User: Which surface does this 64-residue minibinder cover on its target, a SiaC family regulatory phosphoprotein domain-containing protein from Bacteroidota?

Target: MENLHLEGSAKTPSIHFDAISGKLELKGRSIPENSVEFYKPLNDWIDAYGKEPIAETSVDVKLEYFNTSSSKCILDLFKKLEAISGSKTNVTVNWYFEEDDEDMEEAGQDYQAIISLPFKIIEVEEI

Starting binder: GPITKREALESIFFLKDDLRDKYGRDNEKVITIIKTLRSLVAASPANYKIVYKTAESIDKALAQ

Backbone model:
């Protein structure tokens, strides 16, 4: 299965989804003009990966900022990850937030409370 | 059937987004409403239905 690699921009995060290592990373800022369109290939990739995943999948979310439309797309992304988690793979989410970023910490806590995946909320000095 | 914790929490999540889009992230009434709804969910399963219905009612009022 091919890896997904999207280069980041001022408005979109970098994406590195690696099927061989089972490491999935989103990093940067998410303020795309069309969030549904931006997140569609991520969702499609996860659906395909979930057919024959590696036994352990780790998801690193290193988002410095995201808008409301991305917030909803990210919830849907986590629901897809939740759906593939089970007998074939164990999915863990690592949510990173900068020290003093109360909004990003709160967002992680919201997702953690809703989604049944193991979900760590990790403070760092800088994304 | 009965409202689950997940459904109650999701209704708060969507309401928070909608309120912040309309009134701003620092609006004191928005902060208070969301904090109150979260506290009700944390306090008892008996509160899931009223939280869900309250969030739905507020969202409907925002759409008018």
């Amino acid at each position: 299965m091919e890896n997904l690699h999207l280069e980041g921009s001022a408005k979109t995060p970098s994406i590195h989804f690696d099927a061989i290592s089972g490491k999935l990373e989103l990093k940067g800022r998410s303020i795309p003009e069309n969030s549904v369109e931006f997140y569609k290939p991520l969702n499609d990739w996860i659906d395909a990966y979930g057919k024959e995943p590696i036994a352990e999948t780790s998801v690193d979310v290193k988002l410095e900022y995201f808008n409301t439309s991305s917030s909803k797309c990210i919830l849907d992304l986590f629901k897809k990850l939740e759906a593939i988690s089970g007998s074939k793979t164990n999915v863990t989410v690592n949510w990173y937030f900068e020290e003093d970023d109360e909004d990003m910490e709160e967002a992680g806590q919201d997702y953690q409370a809703i989604i049944s995946l193991p979900f760590k909320i990790i403070e760092v000095e800088e994304i | 059937g009965p409202i689950t914790k997940r459904e109650a929490l999701e209704s708060i999540f969507f309401l928070k987004d909608d309120l912040r889009d309309k009134y701003g992230r620092d609006n004191e009434k928005v902060i208070t409403i969301i904090k109150t709804l979260r506290s009700l969910v944390a306090a008892s399963p008996a509160n899931y239905k009223i939280v869900y219905k309250t969030a739905e009612s507020i969202d409907k009022a925002l759409a008018q």

Reply: It covers a mostly helical face, where a hydrophobic patch lies between lysines and an acidic cluster. All structures and binding effects here are inferred by computation, not observed.

User: Binder Arg25, in a loop, forms a salt bridge with target Asp103, while Lys53, in the binder's third helix, makes no lasting contact. Is Arg25Lys + Lys53Glu harmful or helpful?

Reply: Helpful, by prediction, making this the best design so far, on which candidates build until it is replaced. Lys25 keeps the bridge and Glu53 stays off the target, so the contacts don't explain the gain.

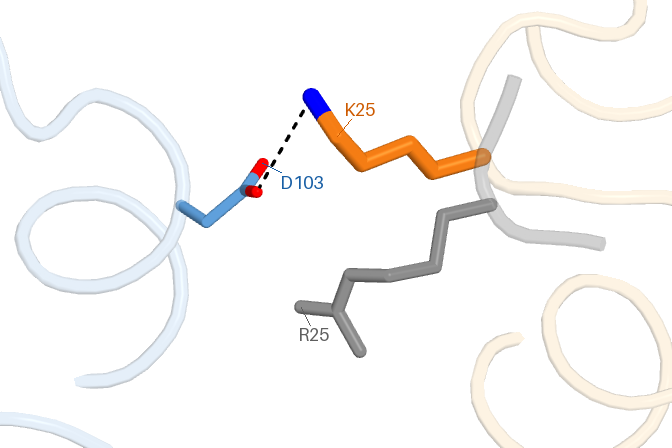
Arg25Lys beside target Asp103, with the old side chain gray, the new one orange and the target blue. In every panel, a dashed line is a polar contact in that particular model; the text follows the consensus of the predictions, so the two can differ.

User: Arg6, in the binder's first helix, pairs with target Glu82 but lies near the target's like-charged Lys79. What does Arg6Met do?

Reply: It greatly impairs predicted binding. Met6 rests against target Ile114 and Ser116, which apparently cannot make up for the lost salt bridge.

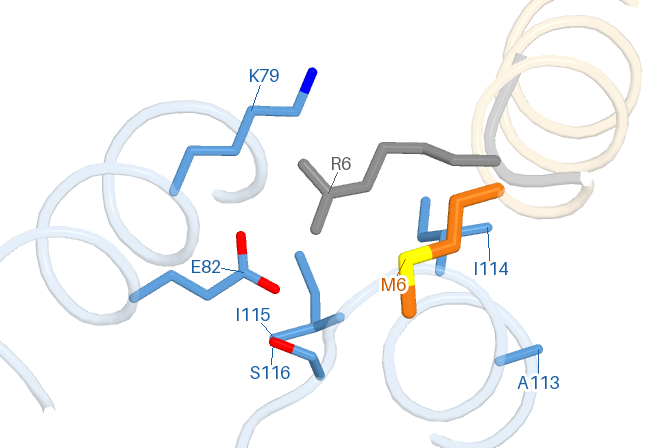
Arg6Met with target Lys79, Glu82, Ile114 and Ser116.

User: On that helix, Phe13 contacts target Ser71, Asp110, Tyr111 and Ile114, and Phe14 contacts target Lys72 and Leu75. Would Phe13Trp + Phe14His be stronger or weaker?

Reply: Much weaker, as modelled. Trp13 additionally reaches target Lys72 and Leu75, His14 only grazes Lys72, and binder Glu10 leaves target Ile114. The larger ring may crowd its neighbors, but either substitution could be responsible.

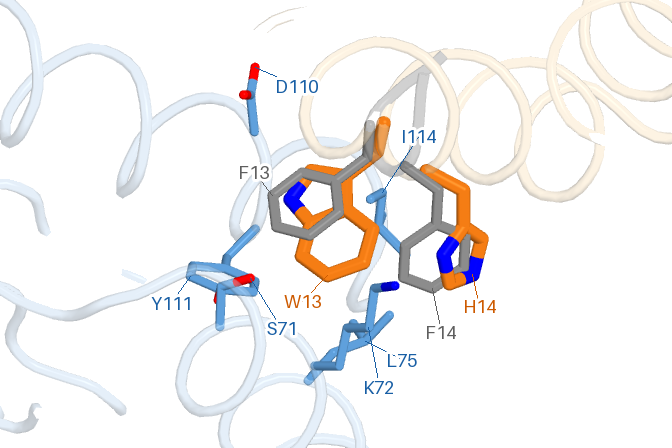
Phe13Trp + Phe14His with target Lys72, Leu75, Tyr111 and Ile114.

User: Is binding enhanced by Phe13Arg, which replaces that same ring against target Tyr111 and Ile114?

Reply: No, it is predicted to fall sharply. No reliable bound arrangement emerges, plausibly because burying a charge on this hydrophobic patch is costly.

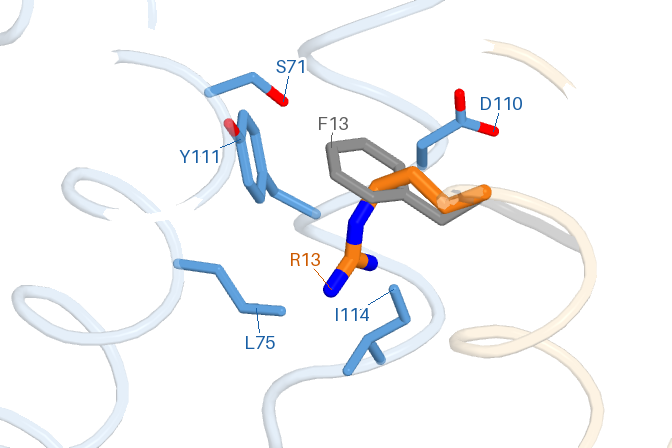
Phe13Arg laid onto the earlier pose, near target Tyr111 and Ile114.

User: Binder Asp17, further along, touches target Thr68 and hydrogen-bonds to Ser71. Would Asp17Met leave binding unaffected?

Reply: No, predicted binding rises, and Met17 is carried forward. It lies against target Phe66, Thr68 and Ser71, while binder Lys16 gains a bridge to target Glu106. A flexible nonpolar chain is probably easier to bury here than a carboxylate.

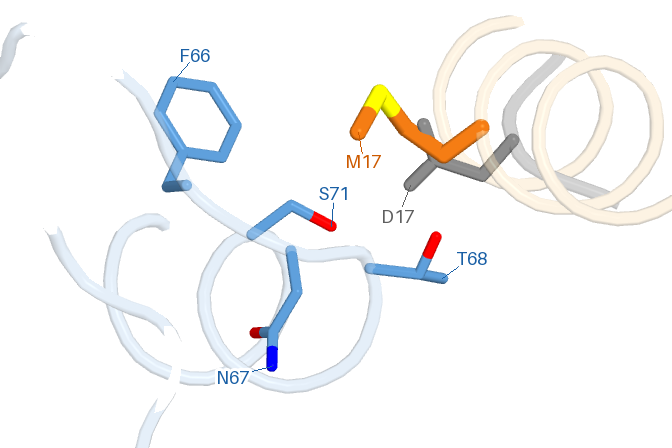
Asp17Met with target Phe66, Thr68 and Ser71.

User: Binder Arg6 still bridges to target Glu82, and Phe13 meets target Ser71, Asp110 and Tyr111. Briefly, what is expected of Arg6Lys + Phe13Met?

Reply: It is expected to diminish binding. Lys6 trades the bridge for contacts with target Ile114 and Ser116, while Met13 touches target Asp110, Tyr111 and Ile114. Losing arginine's reach or the flat ring could each contribute.

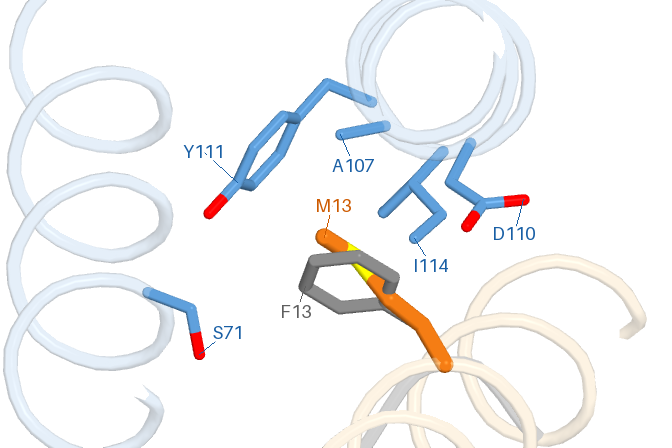
Phe13Met with target Ser71, Asp110, Tyr111 and Ile114.

User: Lys16, on the binder's first helix, pairs with target Glu106 and Asp110. Does Lys16Gly help or harm?

Reply: It harms the modelled complex severely. Gly16 holds no contact, and binder Arg20 also loses its bridges to target Asp103 and Glu106. Glycine removes a complementary charge and may loosen the helix.

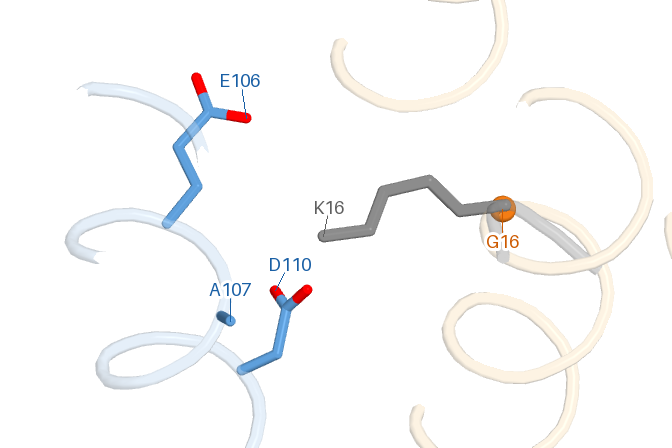
Lys16Gly with target Glu106, Ala107 and Asp110.

User: Binder Leu9 leans on target Ala113, and Lys25 pairs with target Asp103. Explain what Leu9Ile + Lys25Arg does.

Reply: It impairs computed binding. Ile9 shifts to target Ile114, while Arg25 keeps the bridge and adds packing. Isoleucine's branching may suit the helix less well, but the two effects are not separated.

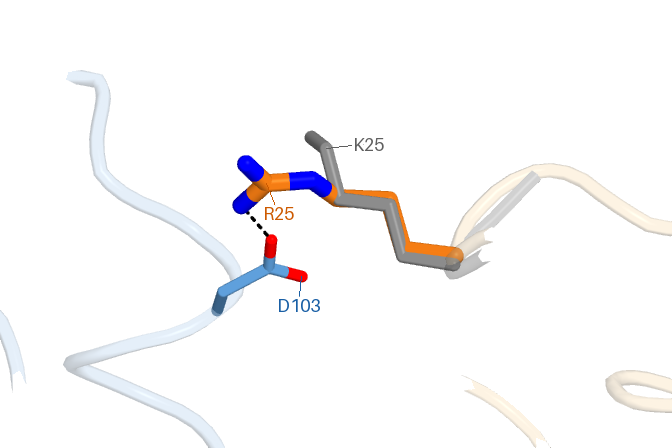
Lys25Arg beside target Asp103.

User: With binder Leu9 on target Ala113, and Phe14 on target Lys72 and Leu75, would you call Leu9His + Phe14Asp stronger or weaker?

Reply: Stronger, by prediction, and it becomes the best design so far. His9 keeps the alanine contact, Asp14 just brushes target Lys72, and binder Arg20 loses its bridge to target Glu106. Negative charge near that lysine may help, though the contacts don't explain the improvement.

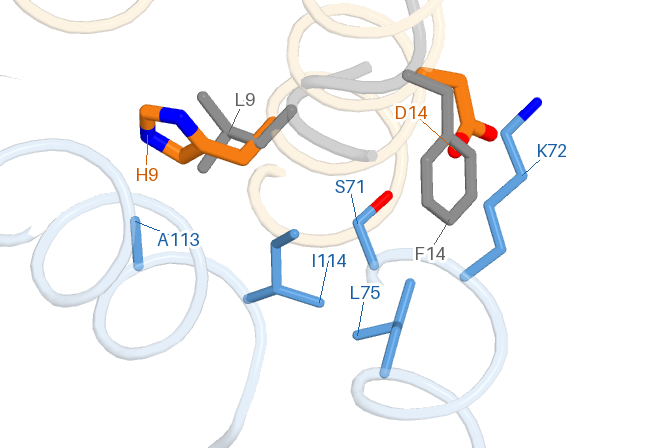
Leu9His + Phe14Asp with target Lys72, Leu75 and Ala113.

User: Binder Asp14 now skims target Lys72, and Met17 covers target Thr68 and Ser71. Does Asp14Trp + Met17Thr enhance binding?

Reply: No, modelled binding is diminished. Trp14 settles on target Lys72 and Leu75, but Thr17 reaches only Thr68, and binder Phe13 and Lys25 lose some packing. Added bulk at 14 seemingly fails to offset these losses.

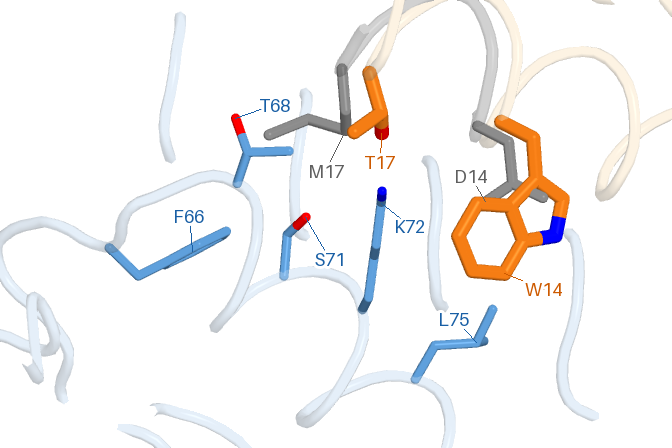
Asp14Trp + Met17Thr with target Thr68, Ser71, Lys72 and Leu75.

User: Arg38, in the binder's second helix, bridges target Glu106 and Asp110, while Met17 sits on target Thr68 and Ser71. Is it true that Met17His + Arg38Ala makes no difference?

Reply: No, predicted binding drops steeply. His17 still contacts both partners, but Ala38 reaches nothing, and binder Arg20 loses target Asp103. The missing salt bridges are a likely cause, although histidine may contribute.

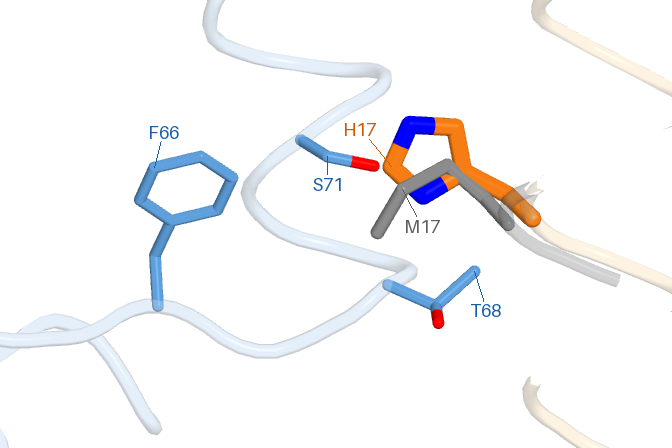
Met17His with target Phe66, Thr68 and Ser71.

User: Binder Phe13 occupies the hydrophobic patch, and Asp21 hardly reaches target Thr68. In short, what should Phe13Tyr + Asp21Thr do?

Reply: It is expected to weaken binding greatly. The candidate cannot be placed with confidence. Tyrosine's hydroxyl may be hard to bury, but its effect isn't isolated.

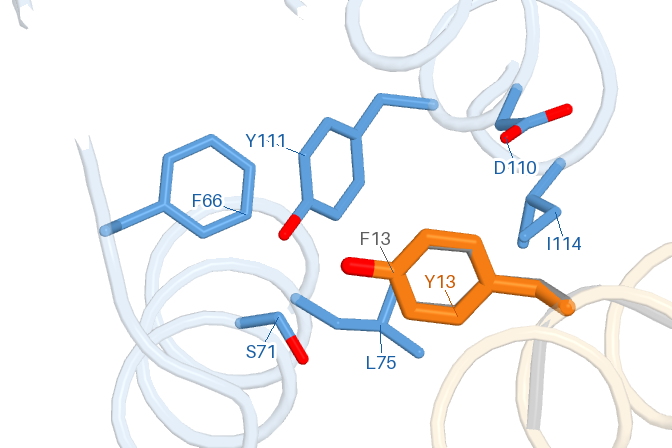
Phe13Tyr laid onto the earlier pose, near target Phe66, Ser71 and Tyr111.

User: Is Phe13Gln alone, replacing the ring on target Tyr111 and Ile114, harmful or helpful?

Reply: Very harmful, by prediction. The binder's placement is uncertain, and a polar amide is probably a poor substitute for the ring's nonpolar surface.

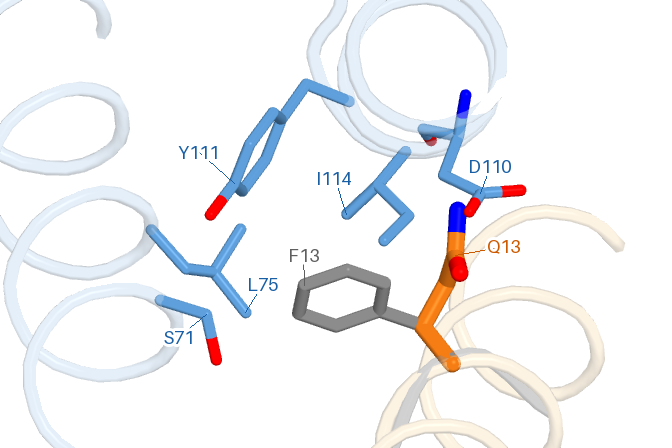
Phe13Gln laid onto the earlier pose, near target Leu75, Tyr111 and Ile114.

User: Binder Glu10 lies across target Leu75 and Ile114 and pairs with Lys79, while Met17 contacts target Thr68 and Ser71. What does Glu10Phe + Met17Thr do?

Reply: It badly impairs computed binding, leaving no dependable pose. Phenylalanine cannot form the salt bridge, which may matter, though Thr17 also appeared in an earlier unfavorable pair.

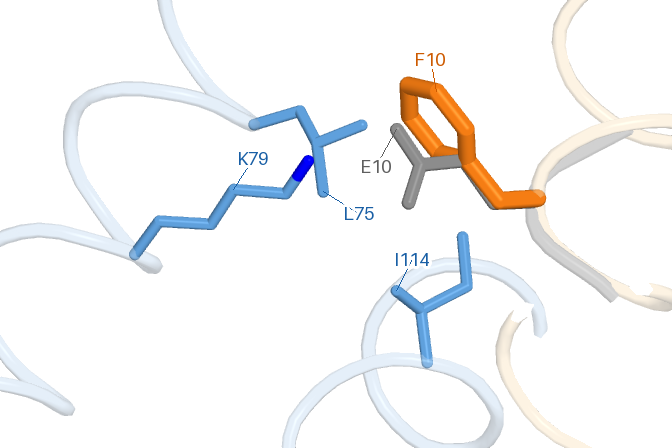
Glu10Phe laid onto the earlier pose, near target Leu75, Lys79 and Ile114.

User: Arg20, late in the binder's first helix, pairs with target Asp103. Would Arg20Asn bind more strongly or more weakly?

Reply: More weakly, as modelled. Asn20 has no stable contact, and binder Phe13 and Met17 each lose some packing. Reaching the aspartate probably takes a long, positive side chain.

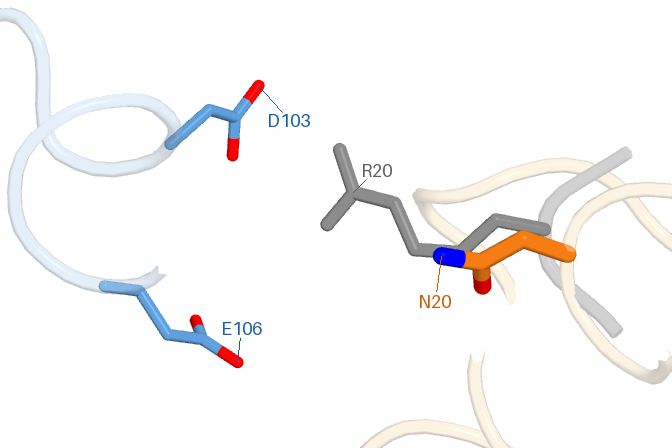
Arg20Asn with target Asp103 and Glu106.

User: Binder Phe13 holds the hydrophobic patch, and Lys16 bridges target Glu106 and Asp110. Is binding enhanced by Phe13Asp + Lys16Gln?

Reply: No, predicted binding is greatly diminished. The binder adopts a different pose, with Asp13 hydrogen-bonding to target Tyr65 and Thr68, and Gln16 to target Tyr65 and Asp103. Removing both ring and positive charge presumably undoes the original fit.

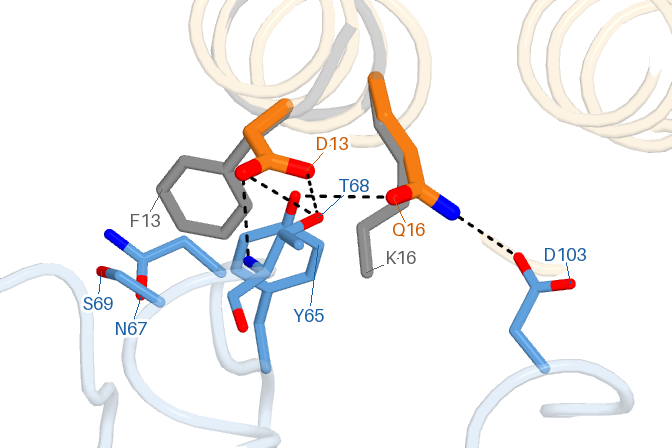
Phe13Asp + Lys16Gln with target Tyr65, Thr68 and Asp103, the old binder laid onto the new pose.

User: Binder Lys16 and Arg38 share target Glu106 and Asp110. Would Lys16Arg + Arg38His leave binding as it is?

Reply: No, computed binding falls a long way. Arg16 adds a bridge to target Asp103, but His38 offers only a hydrogen bond to target Asp110, and binder Asp18 and Lys25 lose their bridges. Extra contacts at 16 apparently cannot compensate.

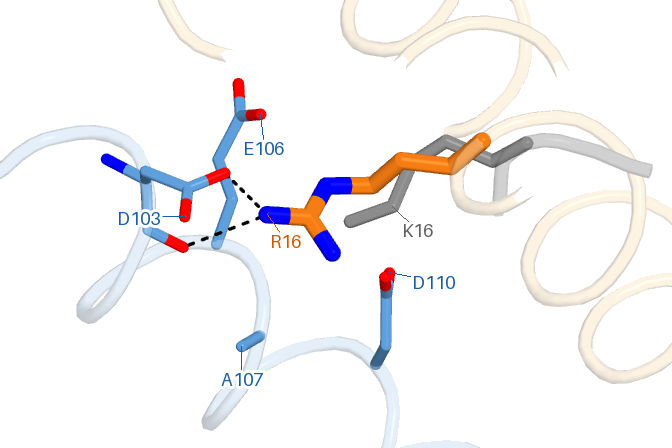
Lys16Arg with target Asp103, Glu106, Ala107 and Asp110.

User: Binder Glu10 meets target Leu75, Lys79 and Ile114, and Arg20 meets target Asp103. What is the expected effect of Glu10Asp + Arg20His?

Reply: Much weaker binding is expected. Asp10 keeps the bridge to target Lys79 but loses the packing, and His20 merely grazes target Thr68. Shorter reach at either position may be the cause.

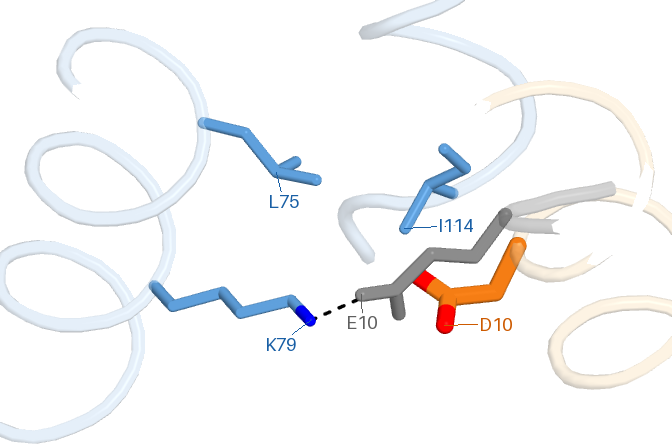
Glu10Asp with target Leu75, Lys79 and Ile114.

User: Given binder Glu10's packing and its bridge to target Lys79, does Glu10Gln harm or help?

Reply: It harms predicted binding. Gln10 makes only a hydrogen bond to that lysine, and binder Phe13, Met17 and Lys25 lose some packing. Since the length is similar, the charge itself probably matters.

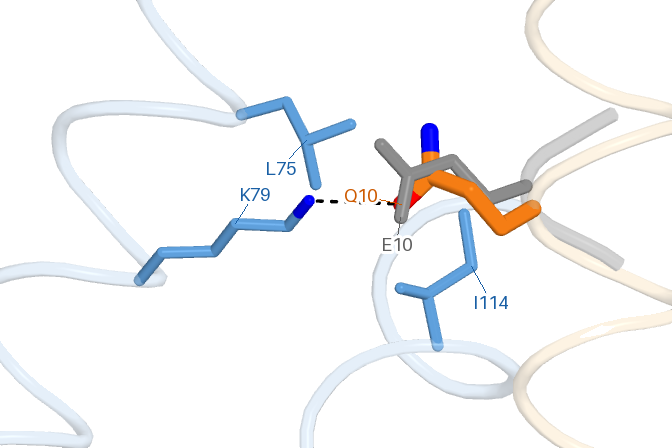
Glu10Gln with target Leu75, Lys79 and Ile114.

User: Which design is best overall?

Reply: The one carrying Leu9His + Phe14Asp + Asp17Met + Arg25Lys + Lys53Glu, which is predicted to be far better than the starting binder.

Its sequence: GPITKREAHESIFDLKMDLRDKYGKDNEKVITIIKTLRSLVAASPANYKIVYETAESIDKALAQ

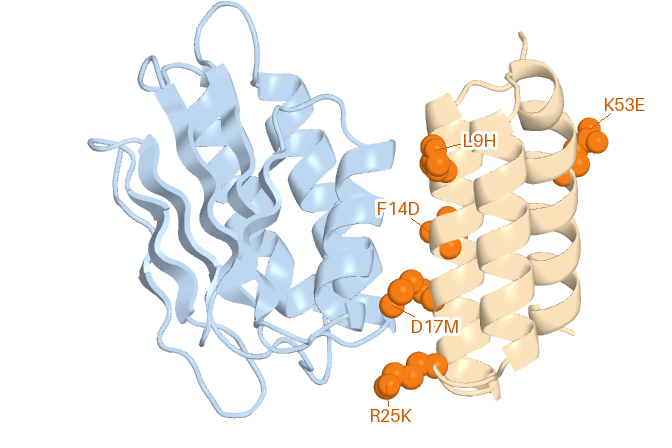
The final complex, with the target pale blue, the binder pale orange and the substituted side chains as orange spheres.

User: What does this target want from a binder?

Reply: The predictions favor a nonpolar center flanked by complementary charges. At the center, binder Phe13 rests on target Tyr111 and Ile114, and a flexible Met17 covers target Thr68 and Ser71.

On one flank, they favor binder Arg6 for target Glu82, and a full-length, charged Glu10 for target Lys79. On the other, long positive side chains at binder positions 16, 20, 25 and 38 meet target Asp103, Glu106 and Asp110. The evidence for 25 and 38 comes only from paired substitutions, as does that for binder His9, Asp14 and Glu53. Position 14 appears not to need a ring.

The predictions disfavor replacing binder Phe13, especially with a polar or charged residue, and shortening or neutralizing the side chains at 6, 10, 16, 20 and 38.